# Nanobody variants against an ASCH domain-containing protein

A glutamate flanked by aspartates marks this site on the target, an ASCH domain-containing protein. It sits in an acidic loop, next to strands that offer valine and leucine side chains for packing. The binder is a nanobody. All structures here are predictions, and each edit's effect is inferred from the computed interface rather than measured.

Target sequence: MLYFAAVRRIARMGSMQPELSWPFEGEVFPQGLLAVVQKTVSAGEFPALTVIHDDEGDWLVSDGVHDPNDGASKLRHLHHVVDLDPSLARLATMPPGHVAWRATRYDVWTIEEWTYPDE

Starting nanobody: QVQLVESGGGMVQPGGSLRLSCAASGFTRSLRFMSWVRRAPGKGPEWVSYIISYWNVIDYADSVKGRFTISRDNAKNTLYLQMNSLKPEDTALYYCARRLMRTSDLLADIWGQGTQVTVSS

Structure prediction before any mutation:
């Protein structure tokens, strides 16, 4: 009983860091924010062509060409990807439950509602 | 109410194997981001492994790479840690936890009670 109560208190305190919660201060991605990043993008082999901000507040960045679910993604600090491609910076204002996609790195982003497929 | 319950710990000789389980219940949403954390006697918590199920992201602490394997059975809402080639320094209380990806320090927001692993001759 007491053990579970202590664990629940710690869990609630862990969610008290608002600078990492959307909407972000200053409309910029926080330095500590983590995202799932497809390996082809993090290696600089392909541009970021798809960015997801899911309904739980998590971020995903993919090349839009290879299957991101094929085990070829890693957890990375999102700011490192933005440093490589500043065109991602404007997506900091994209609300949860949305995807941004583009055909090439030079196209403007198209933003649409997005949810995980049926489990 | 959300609950995580670890099991499968025990006493084993060096070089042995154990499989830990973490049963999750009371969740109304996805448990995509789960982790194992351990606390050795006299030490603070040490991250062991995490899994992000839908995106198939898995990683391990350097001290356990090649020896431990994390996996998830989504149908059973159960997280596993297969531990092989166990060493005395693996002795610890092992917890499973749900993690928040958004936090920069990878803090878990929900923890179990832990299961004891003891590796000794």
């Amino acid at each position: 009983m007491l053990y579970f109560a202590a664990v629940r208190r710690i869990a609630r305190m862990g969610s008290m860091q608002p600078e990492l919660s959307w909407p972000f201060e200053g409309e910029v991605f926080p330095q500590g924010l983590l995202a799932v990043v497809q390996k082809t993008v993090s290696a600089g082999e392909f541009p970021a062509l798809t960015v997801i901000h899911d309904d739980e507040g998590d971020w995903l960045v993919s090349d839009g060409v290879h299957d991101p679910n094929d085990g070829a993604s890693k957890l990375r600090h999102l700011h490192h990807v933005v440093d490589l491609d500043p065109s991602l910076a404007r997506l900091a204002t994209m609300p949860p439950g949305h995807v941004a996609w583009r055909a090439t790195r030079y196209d403007v982003w198209t933003i649409e509602e997005w949810t995980y497929p049926d489990e | 109410q959300v609950q995580l319950v670890e099991s499968g710990g025990g006493m084993v000789q060096p070089g042995g194997s154990l499989r830990l389980s973490c049963a999750a219940s009371g969740f109304t949403r996805s448990l995509r981001f789960m982790s194992w954390v351990r606390r050795a006697p006299g030490k603070g918590p040490e991250w062991v492994s995490y899994i992000i199920s839908y995106w198939n992201v898995i990683d391990y602490a350097d001290s356990v790479k090649g020896r431990f394997t994390i996996s998830r059975d989504n149908a059973k809402n159960t997280l596993y840690l297969q531990m092989n080639s166990l060493k005395p320094e693996d002795t610890a209380l092992y917890y499973c936890a749900r993690r928040l990806m958004r936090t920069s320090d990878l803090l878990a927001d929900i923890w179990g009670q832990g299961t004891q692993v003891t590796v000794s001759s």

Numbering runs sequentially along each chain, not by an antibody scheme. Target residues are labelled as such, and all others belong to the binder.

At the start, R29 and R32 in CDR1 form salt bridges with that glutamate, target E56. F33 and Y50 lie against target L75, Y54 meets target Y116, and W55 covers target V36, L60 and P68. From CDR3, M101 reaches target L34, A35, V36, D58 and L75. Each trial is compared with the parent sequence, the best design up to that point.

## Trial 1: R29D/I52T

With R29D/I52T, the modelled interaction gets weaker. In the parent sequence, R29 in CDR1 pairs with target E56, while I52 in CDR2 grazes target V36 and L75. The variant cannot be placed reliably, so its contacts are unknown. Aspartate may be repelled by the acidic loop, and threonine offers less hydrophobic surface, but the two effects cannot be separated. Neither edit is kept.

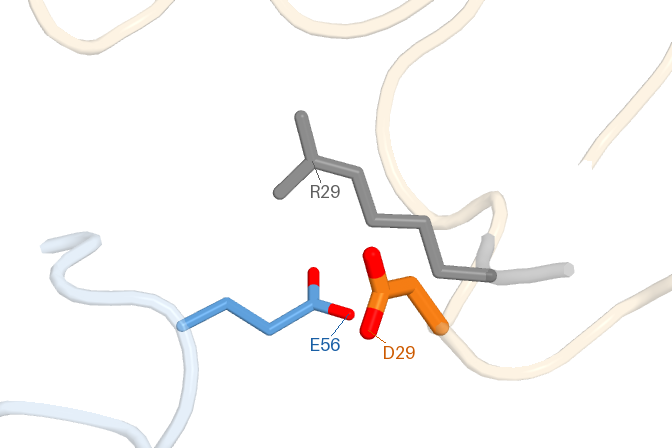
R29D near target E56, with the old side chain in gray, the new one in orange and the target in blue. The close-ups each come from a single predicted structure, whose polar contacts are dashed; some don't hold up in repeat predictions, and the text doesn't count them.

## Trial 2: S104D/D109G

S104D/D109G, both in CDR3, is predicted to stabilize the complex. S104 rests on target G32, whereas D104 only skims target Q17, L34 and H77. Position 109 has no steady contact before or after. As the binder shifts, I52 settles against target L75 and R98 gains a salt bridge with target E56, although M101 leaves target L34.

The benefit may therefore be indirect, through a reshaped CDR3, and neither edit can take sole credit. The variant becomes the parent sequence.

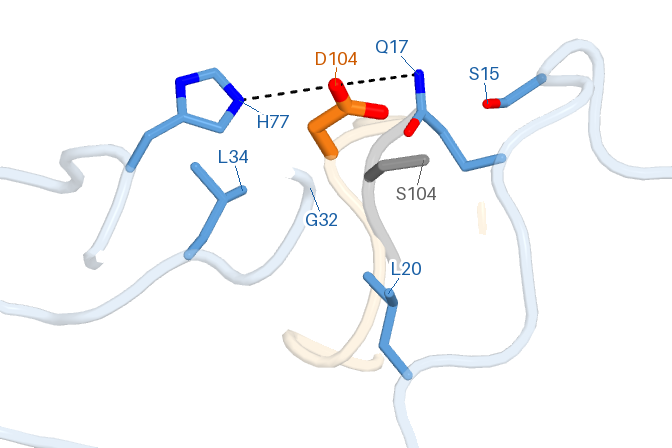
S104D with target Q17, G32, L34 and H77.

## Trial 3: Y50R/Y54I

After Y50R/Y54I in CDR2, the modelled interface deteriorates sharply. Y50 had lain against target L75, and Y54 against target L60, W114, Y116 and P117. No dependable binding geometry emerges for the variant. Removing both rings from largely nonpolar surfaces, and putting a charge beside a leucine, plausibly explains the loss. The parent sequence stays.

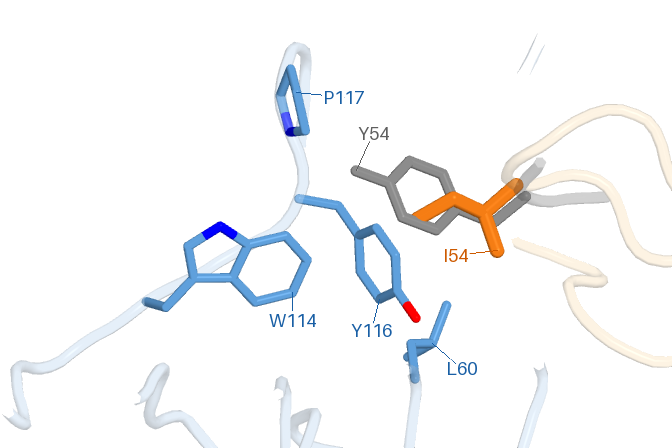
Y54I with target L60, W114, Y116 and P117.

## Trial 4: I110L

I110L, at the end of CDR3, is predicted to destabilize the complex. I110 has no lasting contact with the target, and L110 merely brushes target A11 in a shifted pose. These contacts do not explain the result. Isoleucine is retained.

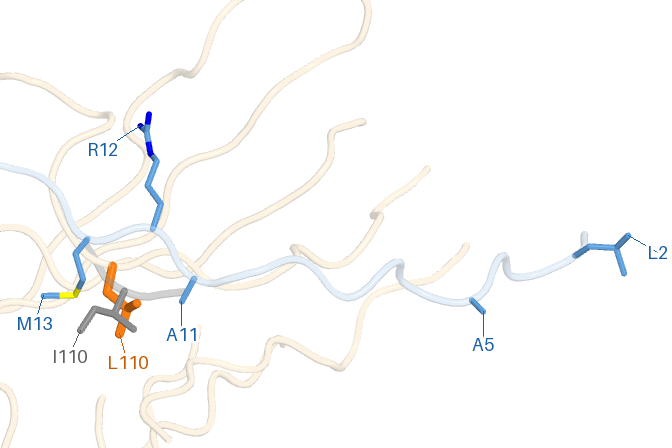
I110L with target A11, R12 and M13.

## Trial 5: M101V

M101V in CDR3 makes the modelled interaction weaker. Methionine touches target V36 and D58, whereas valine holds no steady contact and the binder moves. A short, branched side chain probably cannot reach the strand surface that flexible methionine covers. The edit is dropped.

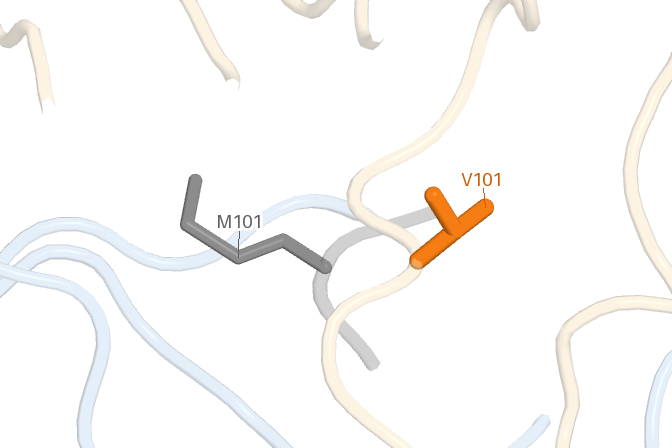
M101V, with the old binder laid onto the new pose and no target residue near enough to draw.

## Trial 6: R32Q/D104E

With R32Q/D104E, the modelled interface deteriorates. In CDR1, R32 forms salt bridges with target D55, E56 and E119 and leans on target Y116; Q32 keeps only the tyrosine contact. In CDR3, the longer E104 gains a hydrogen bond to target H77. The pose changes, taking Y54 off target L60 and moving W55 from target V61 to target I52.

Losing a positive charge among these carboxylates is a likely cost, though this pair does not isolate it. Both edits are discarded.

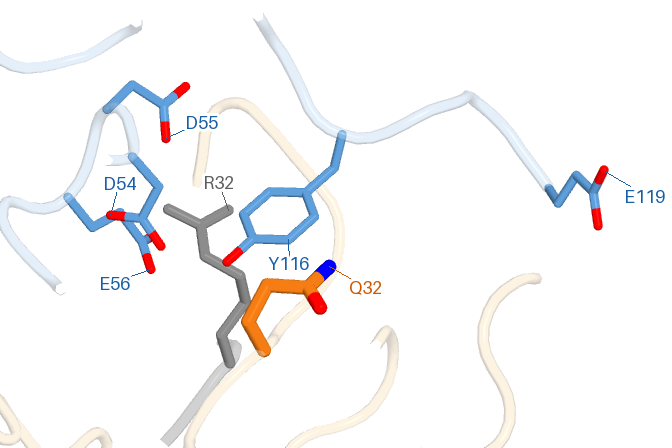
R32Q with target D55, E56, Y116 and E119.

## Trial 7: M101L/R102K

The adjacent CDR3 edits M101L/R102K are predicted to destabilize the complex. L101 stays against target D58 but loses target V36. K102 still lies on target G57, without arginine's hydrogen bond to the backbone of target E56. In the altered pose, F33 and I52 leave target L75 for target D58 and V36, respectively.

Both edits preserve chemical class, which suggests that shape and hydrogen-bond geometry matter here. The parent sequence is unchanged.

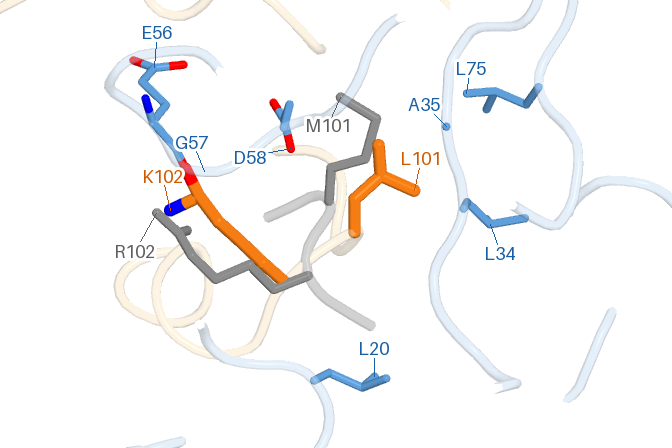
M101L/R102K with target E56, G57, D58 and L75.

## Trial 8: S30K/D59N/D104W

S30K/D59N/D104W alters each CDR, and the modelled interaction gets much weaker. Beforehand, S30 grazes target E119, D59 forms a salt bridge with target K74, and D104 sits lightly by target Q17, L34 and H77. The variant's placement is too uncertain to assign contacts. Neutralizing D59 removes a charge pair, and tryptophan may crowd position 104, but any of the edits could contribute. None is kept.

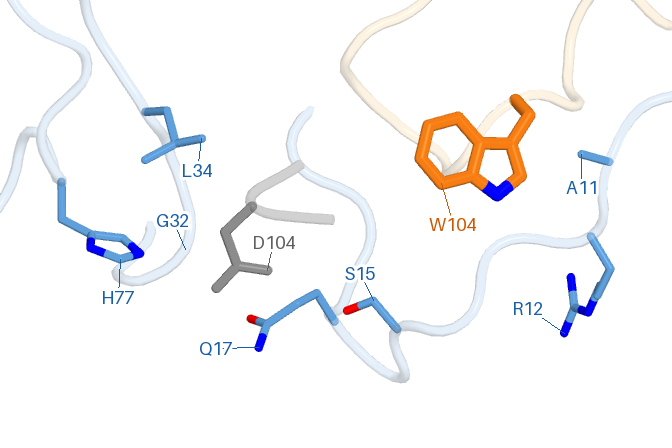
D104W laid onto the earlier design's pose, near target Q17, G32, L34 and H77.

## Trial 9: R32S/L100T/R102Q

With R32S/L100T/R102Q, the modelled interface improves greatly. S32 gives up arginine's salt bridges and only brushes target E56 and D58. In CDR3, T100 just reaches target E19, where leucine had no steady partner. R102 had touched target G57 and bonded to the backbone of target E56. Q102 instead pairs backbone to backbone with target L20 and hydrogen-bonds to target S21 and the backbone of target G57.

The binder also repositions, bringing I52 onto target V36 and W55 onto target N69, with a backbone bond from W55 to target D70. The new hydrogen bonds may outweigh the lost salt bridges, although a joint gain does not show that every edit helps. All three pass into the parent sequence.

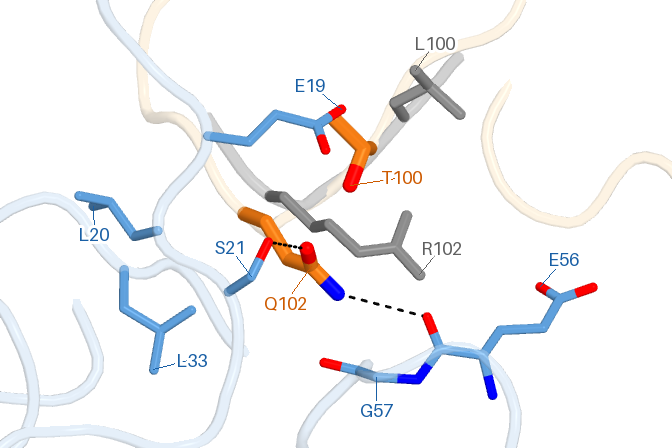
L100T/R102Q with target E19, L20, S21, E56 and G57.

## Trial 10: R29K/I52P/A108S

R29K/I52P/A108S is predicted to destabilize the complex severely. In the parent sequence, R29 pairs with target D55, E56 and E119 and touches target Y116. I52 covers target V36 and L75, while A108 in CDR3 has no regular contact. The variant yields no trustworthy pose. Proline could distort the CDR2 backbone, and lysine lacks arginine's broad hydrogen-bonding head, but neither cause is isolated. The edits are set aside.

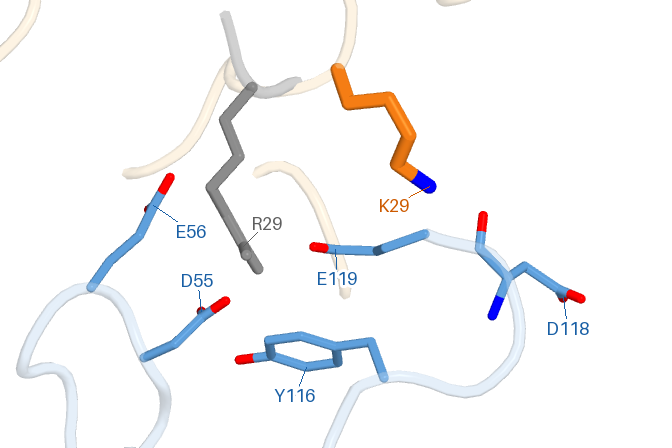
R29K laid onto the earlier design's pose, with target D55, E56, Y116 and E119.

## Trial 11: Y54V/Q102I

Y54V/Q102I leaves the modelled interaction far weaker. V54 retains target L60 and Y116 but no longer reaches target W114. I102 abandons glutamine's bonds with target L20, S21 and G57, lying instead against target L34, D58 and L75, with a backbone bond to target D58. In the shifted complex, W55 and N56 lose their hydrogen bonds to target D70.

The new hydrophobic contacts apparently do not make up for the lost ring and polar bonds. The parent sequence stands.

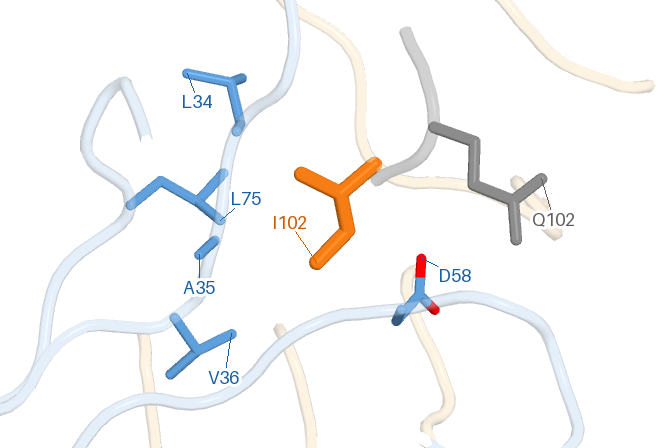
Q102I with target L34, D58 and L75, the old binder laid onto the new pose.

## Trial 12: Y54R/M101L/L107G

Under Y54R/M101L/L107G, the modelled interface deteriorates markedly. R54 keeps target Y116 but loses target L60 and W114. L101 preserves the backbone bond to target L34 while giving up target A35 and V36. G107 in CDR3 loses a faint contact with target A11, and W55 slides off target V61 and S62.

Thinner hydrophobic packing is a reasonable explanation, consistent with the earlier replacements of Y54 and M101. Nothing is carried forward.

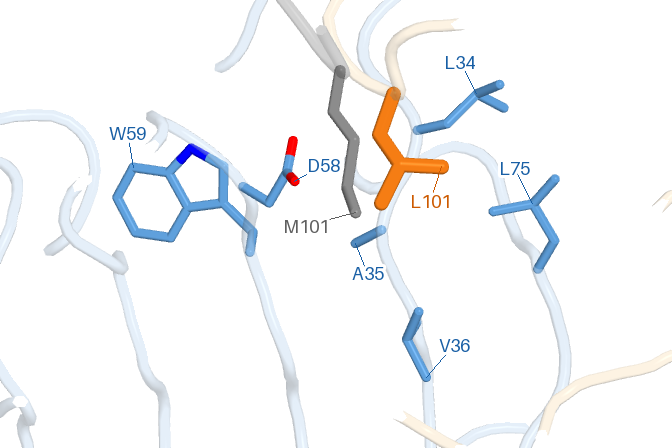
M101L with target L34, A35, V36, D58 and L75.

## Trial 13: S32R

S32R returns arginine to this CDR1 position, and the modelled interaction gets stronger. Where serine barely reached the acidic loop, R32 forms a salt bridge with target E56 and rests on target Y116. The pose adjusts so that S30 hydrogen-bonds to target E56 and V57 meets target V36. R29 loses its bridge to target D55, and Q102 its bond to target S21.

This single edit suggests that a long cation suits the position, and that trial 9 gained despite R32S. The variant is the new parent sequence.

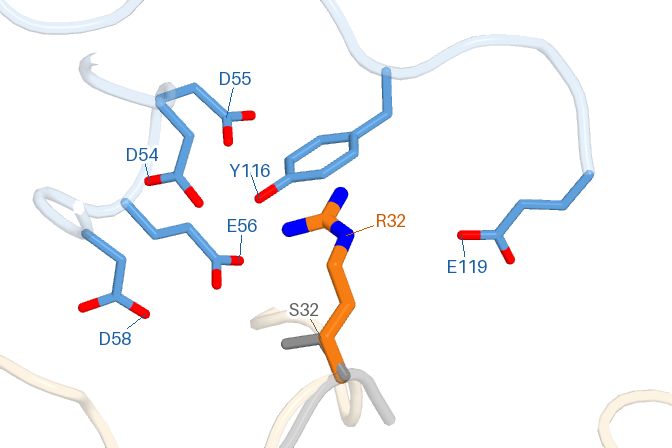
S32R with target D55, E56, D58 and Y116.

## Trial 14: W55F/T100K/L107H

W55F/T100K/L107H is predicted to destabilize the complex substantially. F55 in CDR2 keeps most of tryptophan's packing, including target V36, L60 and P68, but its backbone bond moves from target D70 to N69. K100 trades threonine's hydrogen bond with target E19 for one with the backbone of target E56. H107 loses leucine's backbone pairing with target S15 and only skims target G14.

The binder shifts, and S30 lets go of target E56. Disturbed hydrogen bonding across the loops may matter as much as the smaller ring. The edits are not retained.

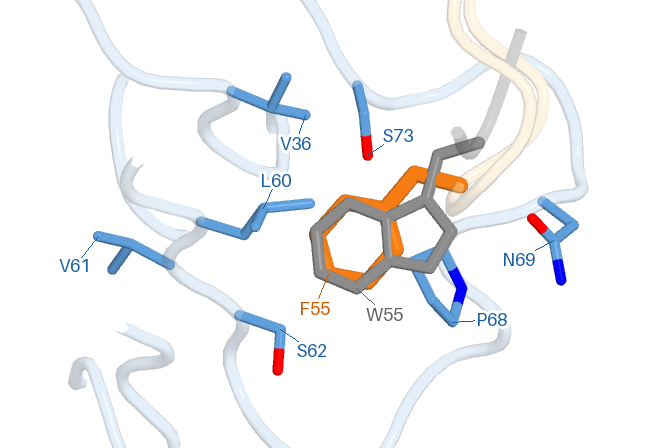
W55F with target V36, L60, P68, N69 and S73.

## Trial 15: I52L/Q102R

With I52L/Q102R, the modelled interaction gets weaker. L52 holds target V36 but loses target L75, and nearby V57 comes off target V36. R102 keeps glutamine's contacts and adds salt bridges with target E19 and D58.

Extra charge pairs thus do not guarantee a gain. Poorer CDR2 packing or the cost of burying charges could be responsible. The parent sequence remains in place.

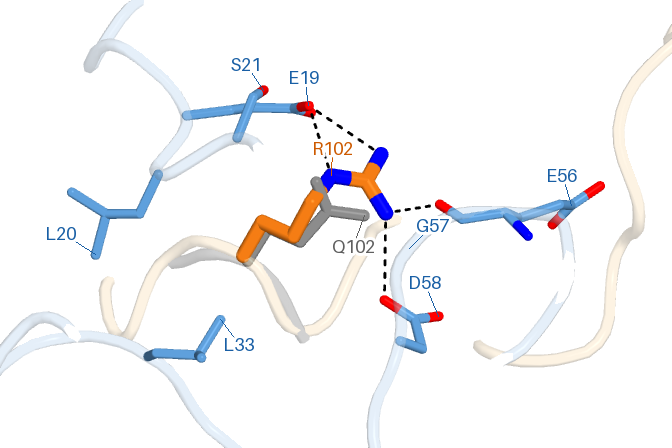
Q102R with target E19, L20, L33, G57 and D58.

## Trial 16: R32Y

After R32Y in CDR1, the modelled interface deteriorates. Tyrosine still lies against target Y116 and hydrogen-bonds to target D54 and Y116, but the salt bridge with target E56 is gone. S30 also loses its bonds to that glutamate, while R29 picks up target D55 and Y116. As with serine, a neutral side chain seems to serve this acidic patch less well than arginine. R32 stays.

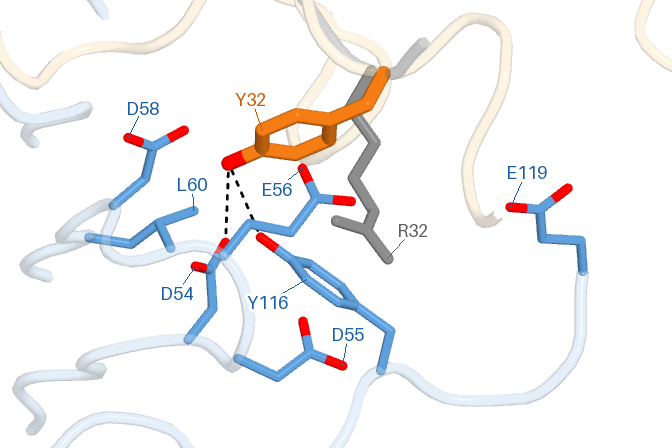
R32Y with target D54, E56 and Y116.

## Trial 17: R32S/I52V/R99T

R32S/I52V/R99T makes the modelled interaction much weaker. S32 offers target E56 a hydrogen bond in place of a salt bridge and leaves target Y116. The shorter V52 loses target L75 and scarcely reaches target V36. T99 in CDR3 drops a marginal contact with target L34, and the changed pose pulls Y54 from target W114 and P117.

Trial 13 points to R32S as part of the cost, and reduced packing at position 52 may add to it. All three edits are dropped.

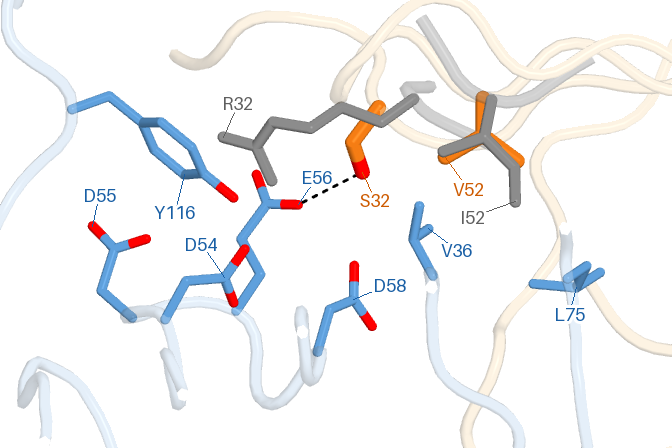
R32S/I52V with target V36, E56, L75 and Y116.

## Trial 18: Q102S/G109T

The CDR3 pair Q102S/G109T is predicted to destabilize the complex greatly. Q102 had touched target L33 and G57 and bonded to the backbones of target L20 and E56, while G109 grazed target G14. Neither replacement keeps a steady contact. R99 gains a salt bridge with target D58 as the binder moves, but S30 loses target E56 and I52 loses target V36.

Serine may be too short, or threonine may restrict a loop shape that glycine allows. The parent sequence is kept.

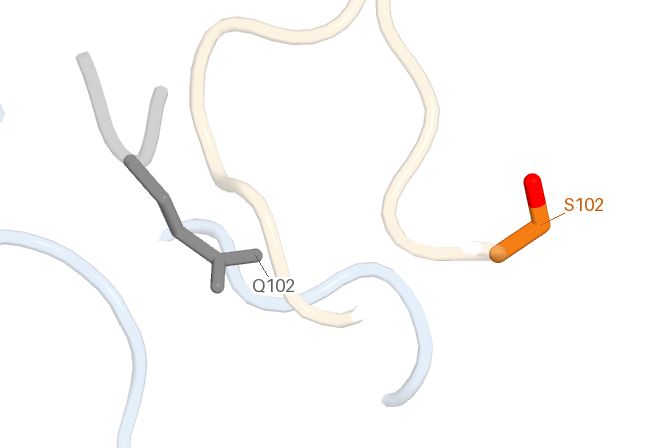
Q102S, with the old binder laid onto the new pose and no target residue within drawing range.

## What the predictions favor

The best-ranked design comes from trial 13. It differs from the start by L100T/R102Q/S104D/D109G, with a far stronger modelled interaction and a confidently predicted interface.

Final nanobody: QVQLVESGGGMVQPGGSLRLSCAASGFTRSLRFMSWVRRAPGKGPEWVSYIISYWNVIDYADSVKGRFTISRDNAKNTLYLQMNSLKPEDTALYYCARRTMQTDDLLAGIWGQGTQVTVSS

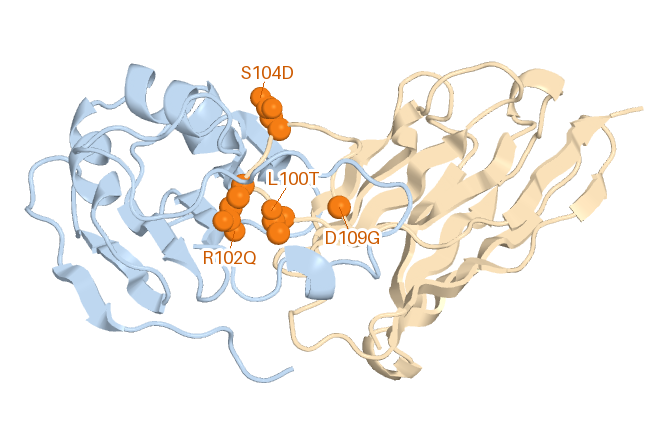
The whole final complex, with the target in pale blue, the binder in pale orange and side chains that differ from the start as orange spheres.

At the acidic loop, the predictions favor arginine. R32 and R98 pair with target E56, supported by hydrogen bonds from S30. Single edits rank arginine above both serine and tyrosine at position 32.

Across the strands and neighboring loops, they favor large hydrophobic side chains. F33, Y50 and I52 gather on target L75, Y54 meets target L60, W114 and Y116, and W55 spans target V36 to P68. M101 covers target L34 through V36 and outranks valine in a direct comparison. At the rim, D59 complements target K74. Support for Y50, I52, Y54, W55 and D59 comes from contacts and combined edits, so their individual weights are uncertain.

Along CDR3, the preferred design uses polar side chains and backbone pairing. T100 bonds to target E19 and D104 to target H77, while the backbones of M101, Q102, D104 and L107 pair with target L34, L20, G32 and S15, respectively. Glycine at 109 accompanies this arrangement.

The predictions argue against neutralizing position 32, shortening M101 and, less directly, trimming the CDR2 hydrophobic residues or replacing Q102. Even a conservative edit with almost no target contact, such as I110L, can weaken the modelled interaction.